Client: The target is glutathione transferase from Apatococcus: MAGEPTIHYFPIRGRAEPLKLVLTTQGVSFKLHTLGLEEIKDLSNFKFGQAPAYSDDEVEHLVQSNAILRHLGRKYNLYGSSRTENAAVDEAIDGVEDLQLKYVGLIYGGKLADDAKASYWSTHGDPKNKTARNGGAHLGFLASLLSSATNGHIVGSSLTIADVAVWNITDNHLQIFPKEIEGEYPELAQFHKQFASLPAIKSYLNSDLRLGQNNGNGLG

The starting design is a 66-residue minibinder: MDFEIFGRDPDLAIELFEQMDELFDNQHASGKYNPKDSEKLWDAFIDRSKYGGDKNDVIDLIKKLQ

Predicted structure:
């Protein structure tokens, strides 16, 4: 058997955490290669100058975290059971990415100051916000995916990479807005709790392998 | 840092990020932080790395917001 898969990343959860969660749901052990900034400058190993990168028996230094997530979805049959479900998985992952880009601005620009948090919630979290450019709060759009959920899954009746992506972005927002999400999006809070109670996930979340720091500046 | 938004020129991306980080620290310390300006700057930084945006849009916004 080829060696364990390797995740090449900095010592934070960040964009690598969905990859760790997928591998964990599948009982697959993995190595963490801790990067220094000089290593991402080697474009032969880190295409696009990006991290994380991922290696297993099928790919070598694959970059773009959502491409890696989709690779794992195909490898472990976590991508839905029809073309319609495949499309819904992609829709959810792309929706999560849209919010991720705003989340990093709250972390690194807003520095989690009270007025930055209030503005972020008003725009991206508050279900009463109907005047946003997107026609509503993005957390509300993600929560709406649960209205057609079966067995607590975002797409279809079985685990997919969409569950992992939505769980991870929800977990990031619960660290900042726990009461607001529990109050305004109980369905997201319940989804988060149910996924976290999967035995392998529960064990991982309580282990030293679950890095304590999500973002590079220590916030969140 | 979200290292997927750095793009192919990590030296430039790191330099710009460090300038943005200092800008926001100074704005928070002086009470000048504005969430709309922050969102514009982050959108420009992301456009540069992912969507072919001009690095000078980032540089000009940093100067304007000083």
């Amino acid at each position: 058997m080829a060696g364990e898969p390797t995740i090449h990343y900095f010592p934070i959860r960040g964009r690598a955490e969905p990859l760790k969660l997928v591998l964990t749901t599948q009982g697959v052990s993995f190595k963490l290669h801790t990067l220094g900034l000089e290593e991402i400058k080697d474009l032969s190993n880190f295409k696009f100058g990006q991290a994380p990168a991922y290696s297993d028996d099928e790919v070598e230094h694959l970059v773009q975290s959502n491409a890696i997530l989709r690779h794992l979805g195909r490898k472990y049959n976590l991508y839905g059971s029809s073309r319609t479900e495949n499309a819904a998985v992609d829709e959810a992952i792309d929706g999560v990415e849209d919010l991720q880009l705003k989340y990093v601005g709250l972390i690194y620009g807003g520095k989690l100051a009270d007025d930055a948090k209030a503005s972020y919630w008003s725009t991206h979290g508050d279900p009463k916000n109907k005047t946003a450019r997107n026609g509503g709060a993005h957390l509300g759009f993600l929560a709406s995916l649960l209205s057609s959920a079966t067995n607590g899954h975002i797409v279809g009746s079985s685990l997919t990479i969409a569950d992992v992506a939505v769980w991870n972005i929800t977990d990031n927002h619960l660290q900042i807005f726990p009461k607001e999400i529990e109050g305004e999006y109980p369905e997201l809070a319940q989804f988060h709790k149910q996924f976290a109670s999967l035995p392998a996930i529960k064990s991982y979340l309580n282990s030293d392998l679950r890095l304590g720091q999500n973002n590079g500046n220590g916030l969140g | 840092m979200d290292f997927e938004i750095f793009g192919r020129d990590p030296d430039l991306a790191i330099e710009l990020f460090e300038q943005m980080d200092e800008l926001f620290d100074n704005q928070h310390a002086s009470g000048k932080y504005n969430p709309k300006d922050s969102e514009k700057l982050w959108d420009a930084f992301i456009d540069r790395s992912k969507y072919g945006g001009d690095k000078n849009d980032v540089i000009d916004l940093i100067k304007k917001l000083q």

What does the site look like?

Consultant: Every structure and outcome here is computed from modelled complexes, and none is measured. The binder's opening loop and short first helix bring D2 and E4 against target R15, and F3 against target F10, L37 and I40. Helix 2 reaches target K41 and the stretch from Y108 to K111, while helix 3 lies along target E97, L101 and K102. Each candidate is compared with the best design so far, the reference.

Client: The first candidate is I14→Y/F24→Y, in helix 2. I14 has no steady contact, and F24 rests on target G109. Is this variant predicted to bind worse?

Consultant: No, better, and it becomes the reference. Y14 meets target L37, and Y24 lies against target G110 and K111. The added packing may outweigh the loss of binder D25's salt bridge and H28's hydrogen bonds, though neither edit can be credited alone.

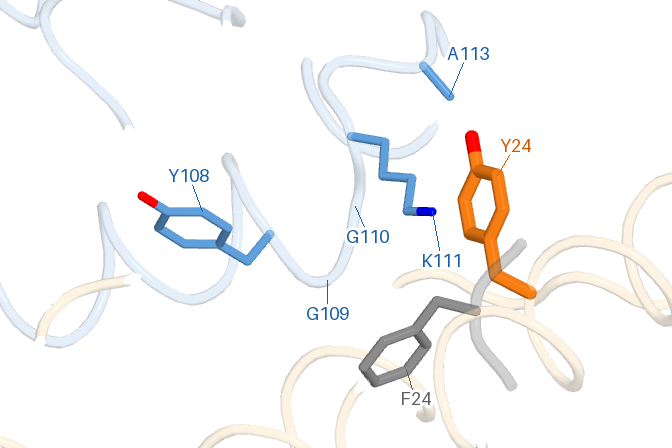
F24→Y beside target G109, G110 and K111, with the old side chain gray, the new one orange and target residues blue. Here and below, any dashes link polar atoms that lie close in one sampled model; a bond that most other predictions lack is treated as absent in the text.

Client: In Y33→L/K36→P, loop residue Y33 starts against target D115, and K36 in helix 3 grazes target S119 and T123. Does the pair weaken or strengthen the predicted grip?

Consultant: It weakens it, so the reference stays. L33 finds no steady partner, and binder P10 and Y14 lose target L37. Leucine may be too short, or proline may disturb the helix.

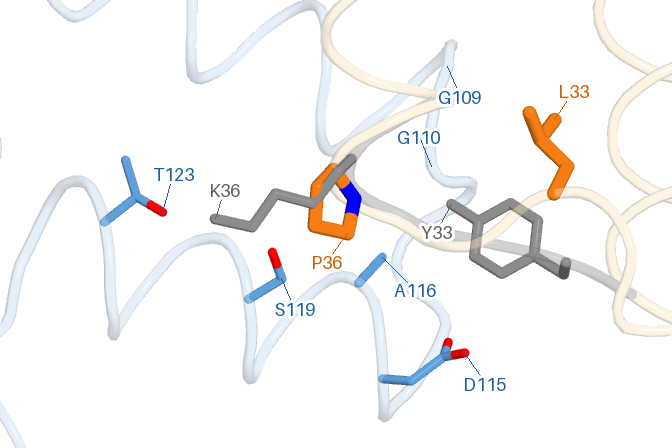
Y33→L/K36→P near target D115, S119 and T123.

Client: E4 in helix 1 pairs with target R15 and hydrogen-bonds to target Q50, A51 and S65. D11 and E39 pair with target K41 and K102, respectively. Will E4→L/D11→E/E39→Q let the binder engage more strongly?

Consultant: No, far less strongly in the prediction, which gives no reliable placement. Leucine cannot supply E4's charge or side-chain hydrogen bonds, a plausible cause, though the other edits may contribute.

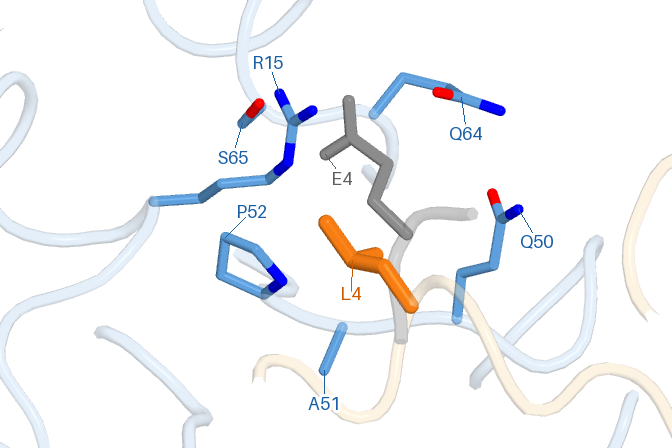
E4→L among target R15, Q50, Q64 and S65.

Client: D2 forms a salt bridge with target R15, while loop residue R8 only brushes target F48 and G49. Is the interaction likely to be reinforced by D2→R/R8→F?

Consultant: No, it is predicted to be badly undermined, and the binder's position becomes uncertain. An arginine at position 2 would probably repel target R15.

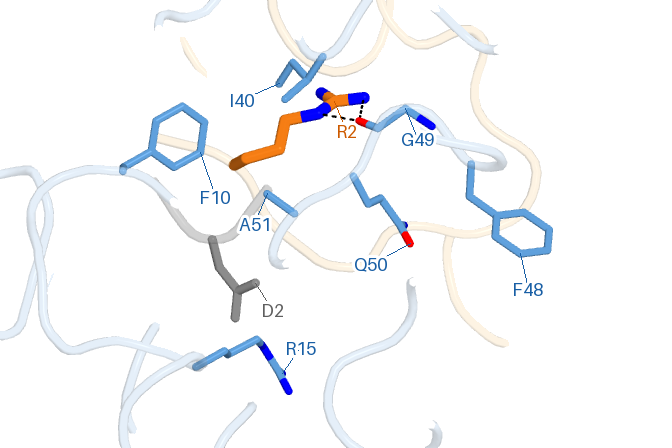
D2→R with target F10, R15 and Q50.

Client: D2→S/Y14→H changes that same aspartate and the tyrosine resting on target L37. Does it strengthen binding?

Consultant: No, predicted binding gets weaker. S2 only skims target Y108 and G216, H14 hardly reaches target L37, and binder F3 loses its hydrophobic packing. Without the aspartate's salt bridge, the binder's opening stretch may sit less securely.

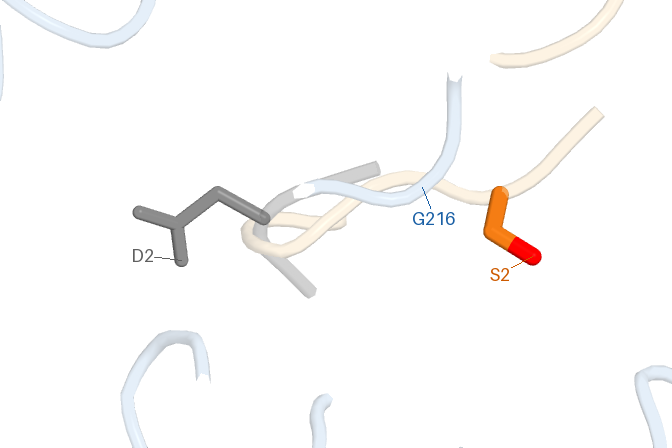
D2→S near target G216, with the old binder laid onto the new pose.

Client: R8 lightly touches target F48 and G49, and K50 in helix 3 has no steady partner in the reference. Would R8→F/K50→R make binding worse or better?

Consultant: Worse, by prediction. Neither new side chain holds a contact, binder E4 loses its backbone bond to target A51, and binder I46 leaves target L101. The effect seems indirect.

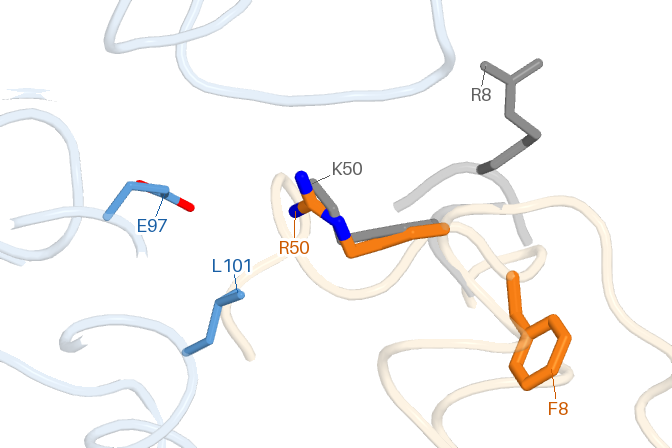
R8→F/K50→R with target E97 and L101, the old binder laid onto the new pose.

Client: R8→L/Y33→M/D43→Y replaces that arginine, the tyrosine on target D115, and a helix 3 aspartate paired with target K102. Is this variant going to bind worse?

Consultant: Yes, it is predicted to bind far worse, with no dependable arrangement. Losing D43's salt bridge may matter, but both loop edits are also suspects.

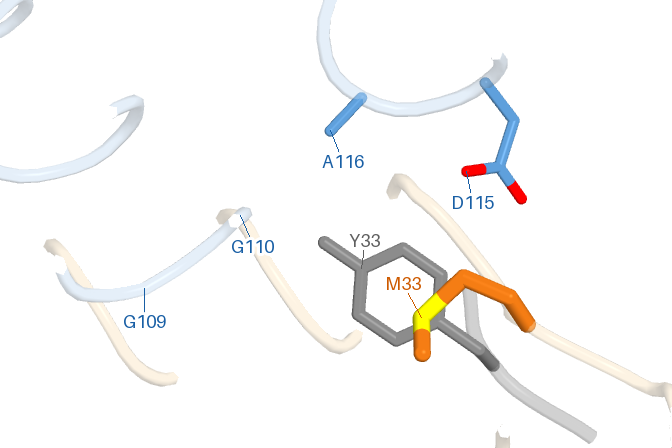
Y33→M near target D115 and A116, with the variant laid onto the earlier design's pose.

Client: P10→I/Q19→L/S30→T lies wholly in helix 2. P10 touches target L37 and K41, and the others have no steady contact. Does it weaken or strengthen the grip?

Consultant: It greatly strengthens the predicted grip, and all three edits enter the reference. I10 lies against target K41, while L19 and T30 make no lasting contact. Binder F6 gains target V104, and binder E39 switches its hydrogen bond from target H124 to S119. Replacing proline may steady the helix, but the contacts do not clearly explain so large a gain.

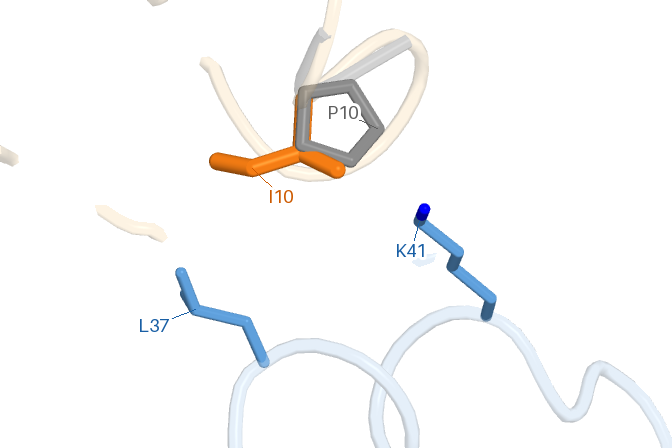
P10→I beside target L37 and K41.

Client: E4 holds its network around target R15 and S65, I10 touches target K41, and E39 bonds to target S119. Will E4→P/I10→Y/E39→N let the binder engage more strongly?

Consultant: No, engagement is expected to be far weaker, and no convincing complex emerges. Proline lacks both the carboxylate and the backbone NH, so it probably disrupts E4's network, whatever the other edits do.

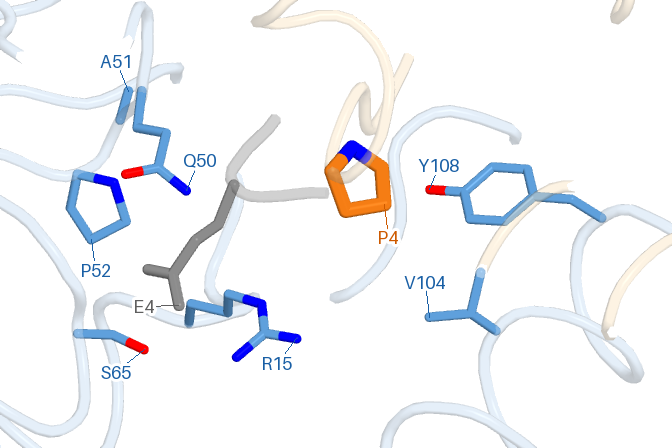
E4→P near target R15, Q50 and S65, with the variant laid onto the earlier design's pose.

Client: F3 in helix 1 nestles against target F10 and L37, and D21 in helix 2 pairs with target K111. Is F3→M/D21→R likely to reinforce the interaction?

Consultant: No, the prediction has it severely undermined, with no settled placement. Flexible methionine may fill the ring's space poorly, and arginine would bring positive charge toward target K111.

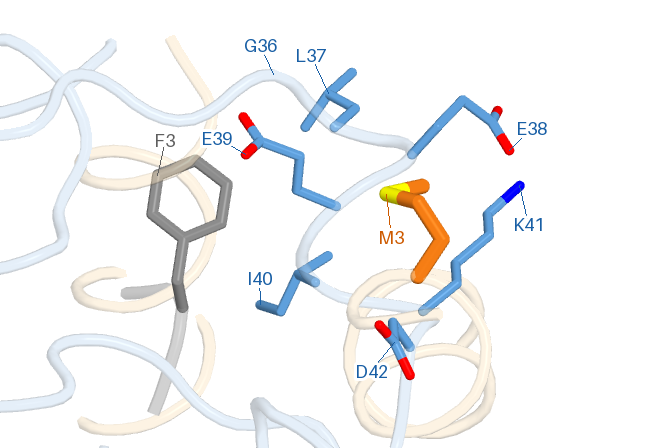
F3→M near target L37, I40 and K41, with the variant laid onto the earlier design's pose.

Client: R8 now shares a backbone hydrogen bond with target G49, and P35 in helix 3 rests on target D115 and S119. Does R8→E/P35→T strengthen binding?

Consultant: No, computed binding gets much weaker, and the new contacts cannot be read reliably. Reversing the charge might unsettle the loop, while threonine might alter the start of helix 3.

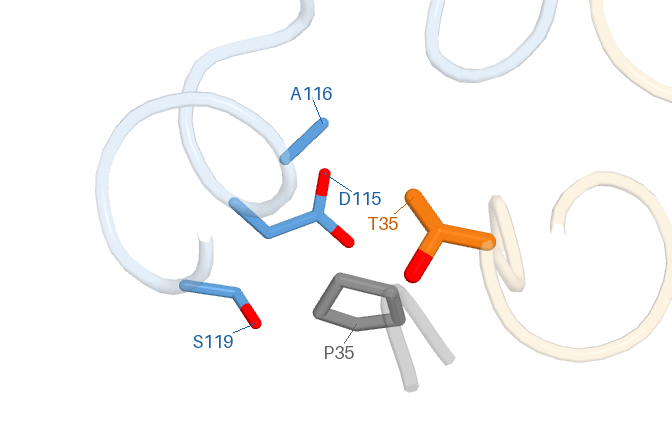
P35→T beside target D115, A116 and S119.

Client: I5 in helix 1 sits against target L101 and V104. Would I5→F/R8→E, again changing the residue bonded to target G49, make binding worse or better?

Consultant: Far worse, as modelled. F5 keeps the same partners, but E8 loses the backbone bond and merely grazes target F48, and binder F6 leaves target V104. R8→E is common to this candidate and the previous one, which casts suspicion on it without isolating it.

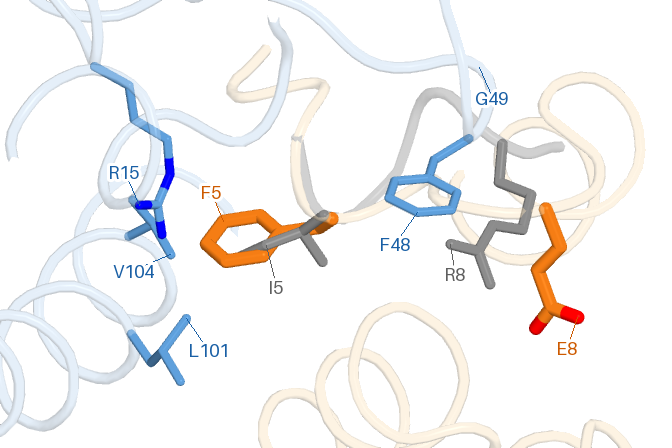
I5→F/R8→E with target F48, G49, L101 and V104.

Client: M1 hydrogen-bonds through its backbone to target Y108, and G7 in helix 1 just reaches target I40 and G49. Is the M1→H/G7→H variant going to bind worse?

Consultant: Yes, far worse in the prediction, which cannot place it with confidence. Histidine may not fit where glycine sits, though the contacts leave the cause open.

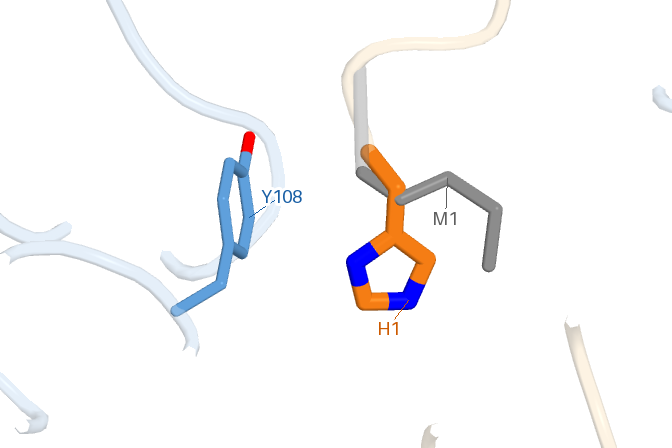
M1→H beside target Y108.

Client: In helix 2, Y14 leans on target L37 and E15 has no steady partner. Does Y14→I/E15→K weaken or strengthen the grip?

Consultant: It strengthens the predicted grip, making this the reference. The restored I14 scarcely meets target L37, and K15 holds no contact. However, binder I10 gains target L37, Y24 regains target G110, and K50 pairs with target E97. The benefit may come from a small repositioning, and tyrosine at 14 appears dispensable here.

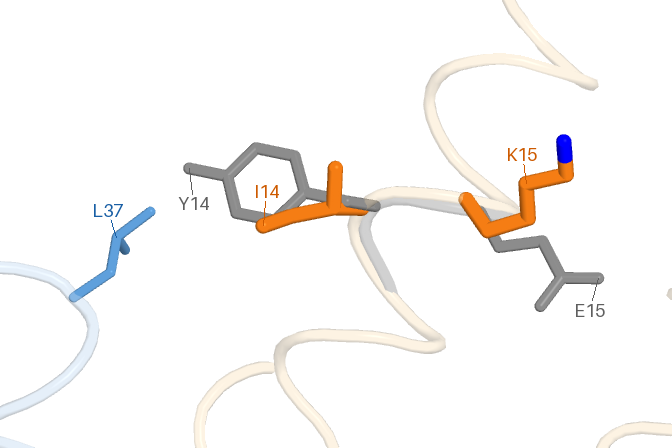
Y14→I/E15→K with target L37.

Client: E4→W/D21→L replaces the acids paired with target R15 and K111. Will it let the binder engage more strongly?

Consultant: No, far less strongly by prediction, with no trustworthy bound structure. Neither replacement can form a salt bridge, and tryptophan is probably too bulky for E4's polar niche.

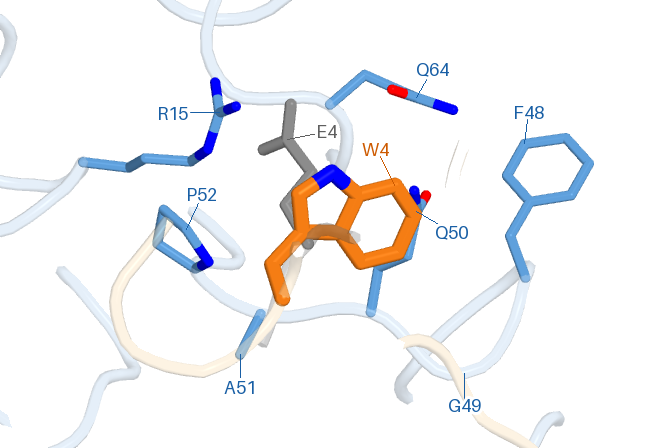
E4→W near target R15, Q50 and Q64, with the variant laid onto the earlier design's pose.

Client: D2 pairs with target R15, and D43 with target K102. Is the interaction likely to be reinforced by D2→Q/D43→E?

Consultant: No, it is expected to be greatly undermined, and the binding position is unresolved. Glutamine removes a charge beside target R15, while glutamate at 43 keeps its charge but may reach too far.

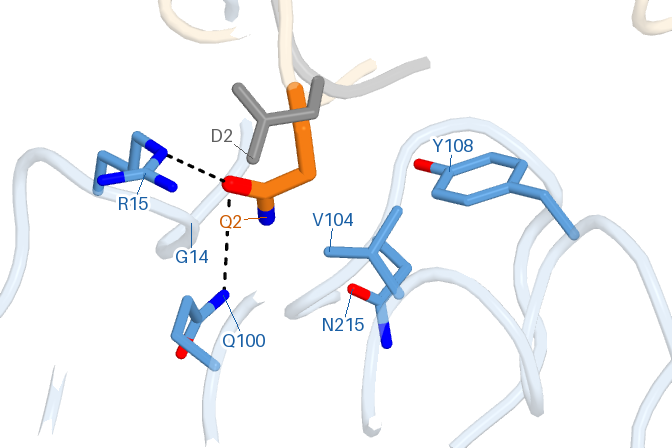
D2→Q among target R15, Q100, V104 and Y108.

Client: D2→N/E4→D/F17→S changes both acids at target R15, plus the helix 2 ring lying on target Y108. Does it strengthen binding?

Consultant: No, predicted binding gets much weaker, without a credible placement. Asparagine is neutral, aspartate may be too short for E4's network, and serine gives up aromatic packing. Any of these could contribute.

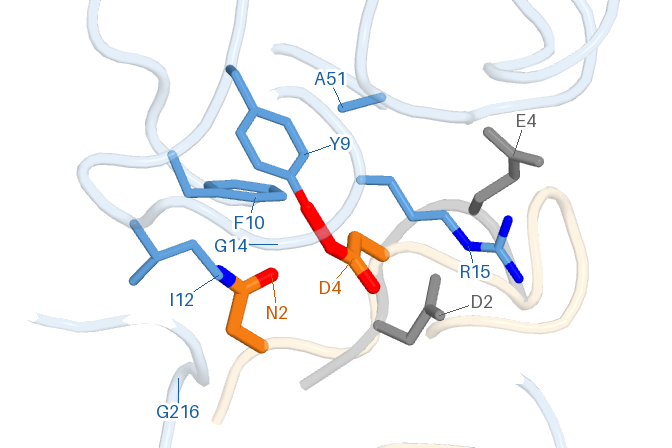
E4→D/D2→N with target F10, R15 and A51.

Client: Which design is best overall?

Consultant: The one carrying P10→I/E15→K/Q19→L/F24→Y/S30→T, with position 14 back to isoleucine. It is predicted to bind far better than the start, with a confidently modelled interface: MDFEIFGRDIDLAIKLFELMDELYDNQHATGKYNPKDSEKLWDAFIDRSKYGGDKNDVIDLIKKLQ

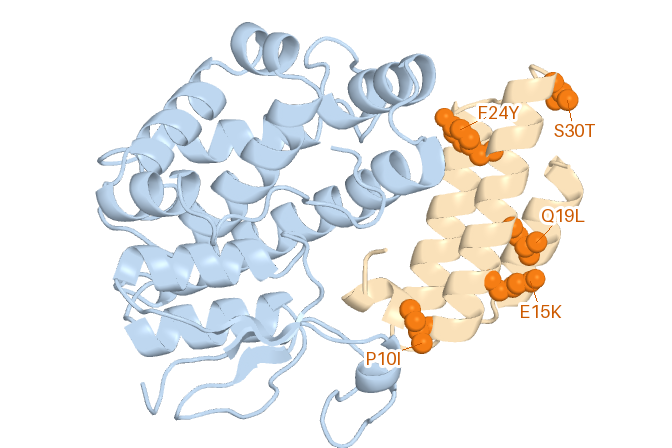
The whole final complex, with the target pale blue, the binder pale orange and side chains that differ from the start as orange spheres.

Client: What does this target want from a binder?

Consultant: The predictions favor acids facing its positive residues: D2 and E4 at target R15, D11 at target K41, D21 at target K111 and D43 at target K102. Glutamate at 4 also seems to have the reach to hydrogen-bond with target S65.

They favor hydrophobic packing alongside those charges: F3 and I10 at target L37, I5, F6 and I46 around target V104, and the rings of F17 and W42 on target Y108. Y24 suits the surface at target G110 and K111. All the predicted gains come from helix 2 edits, some at positions without target contact.

They disfavor candidates that neutralize or reverse the charge of D2, E4 or D21, or replace F3, R8 or Y33. Because the edits come in groups, each single-position preference is an inference, but the pattern favors preserving the binder's first eight residues and refining helix 2 around its existing salt bridges.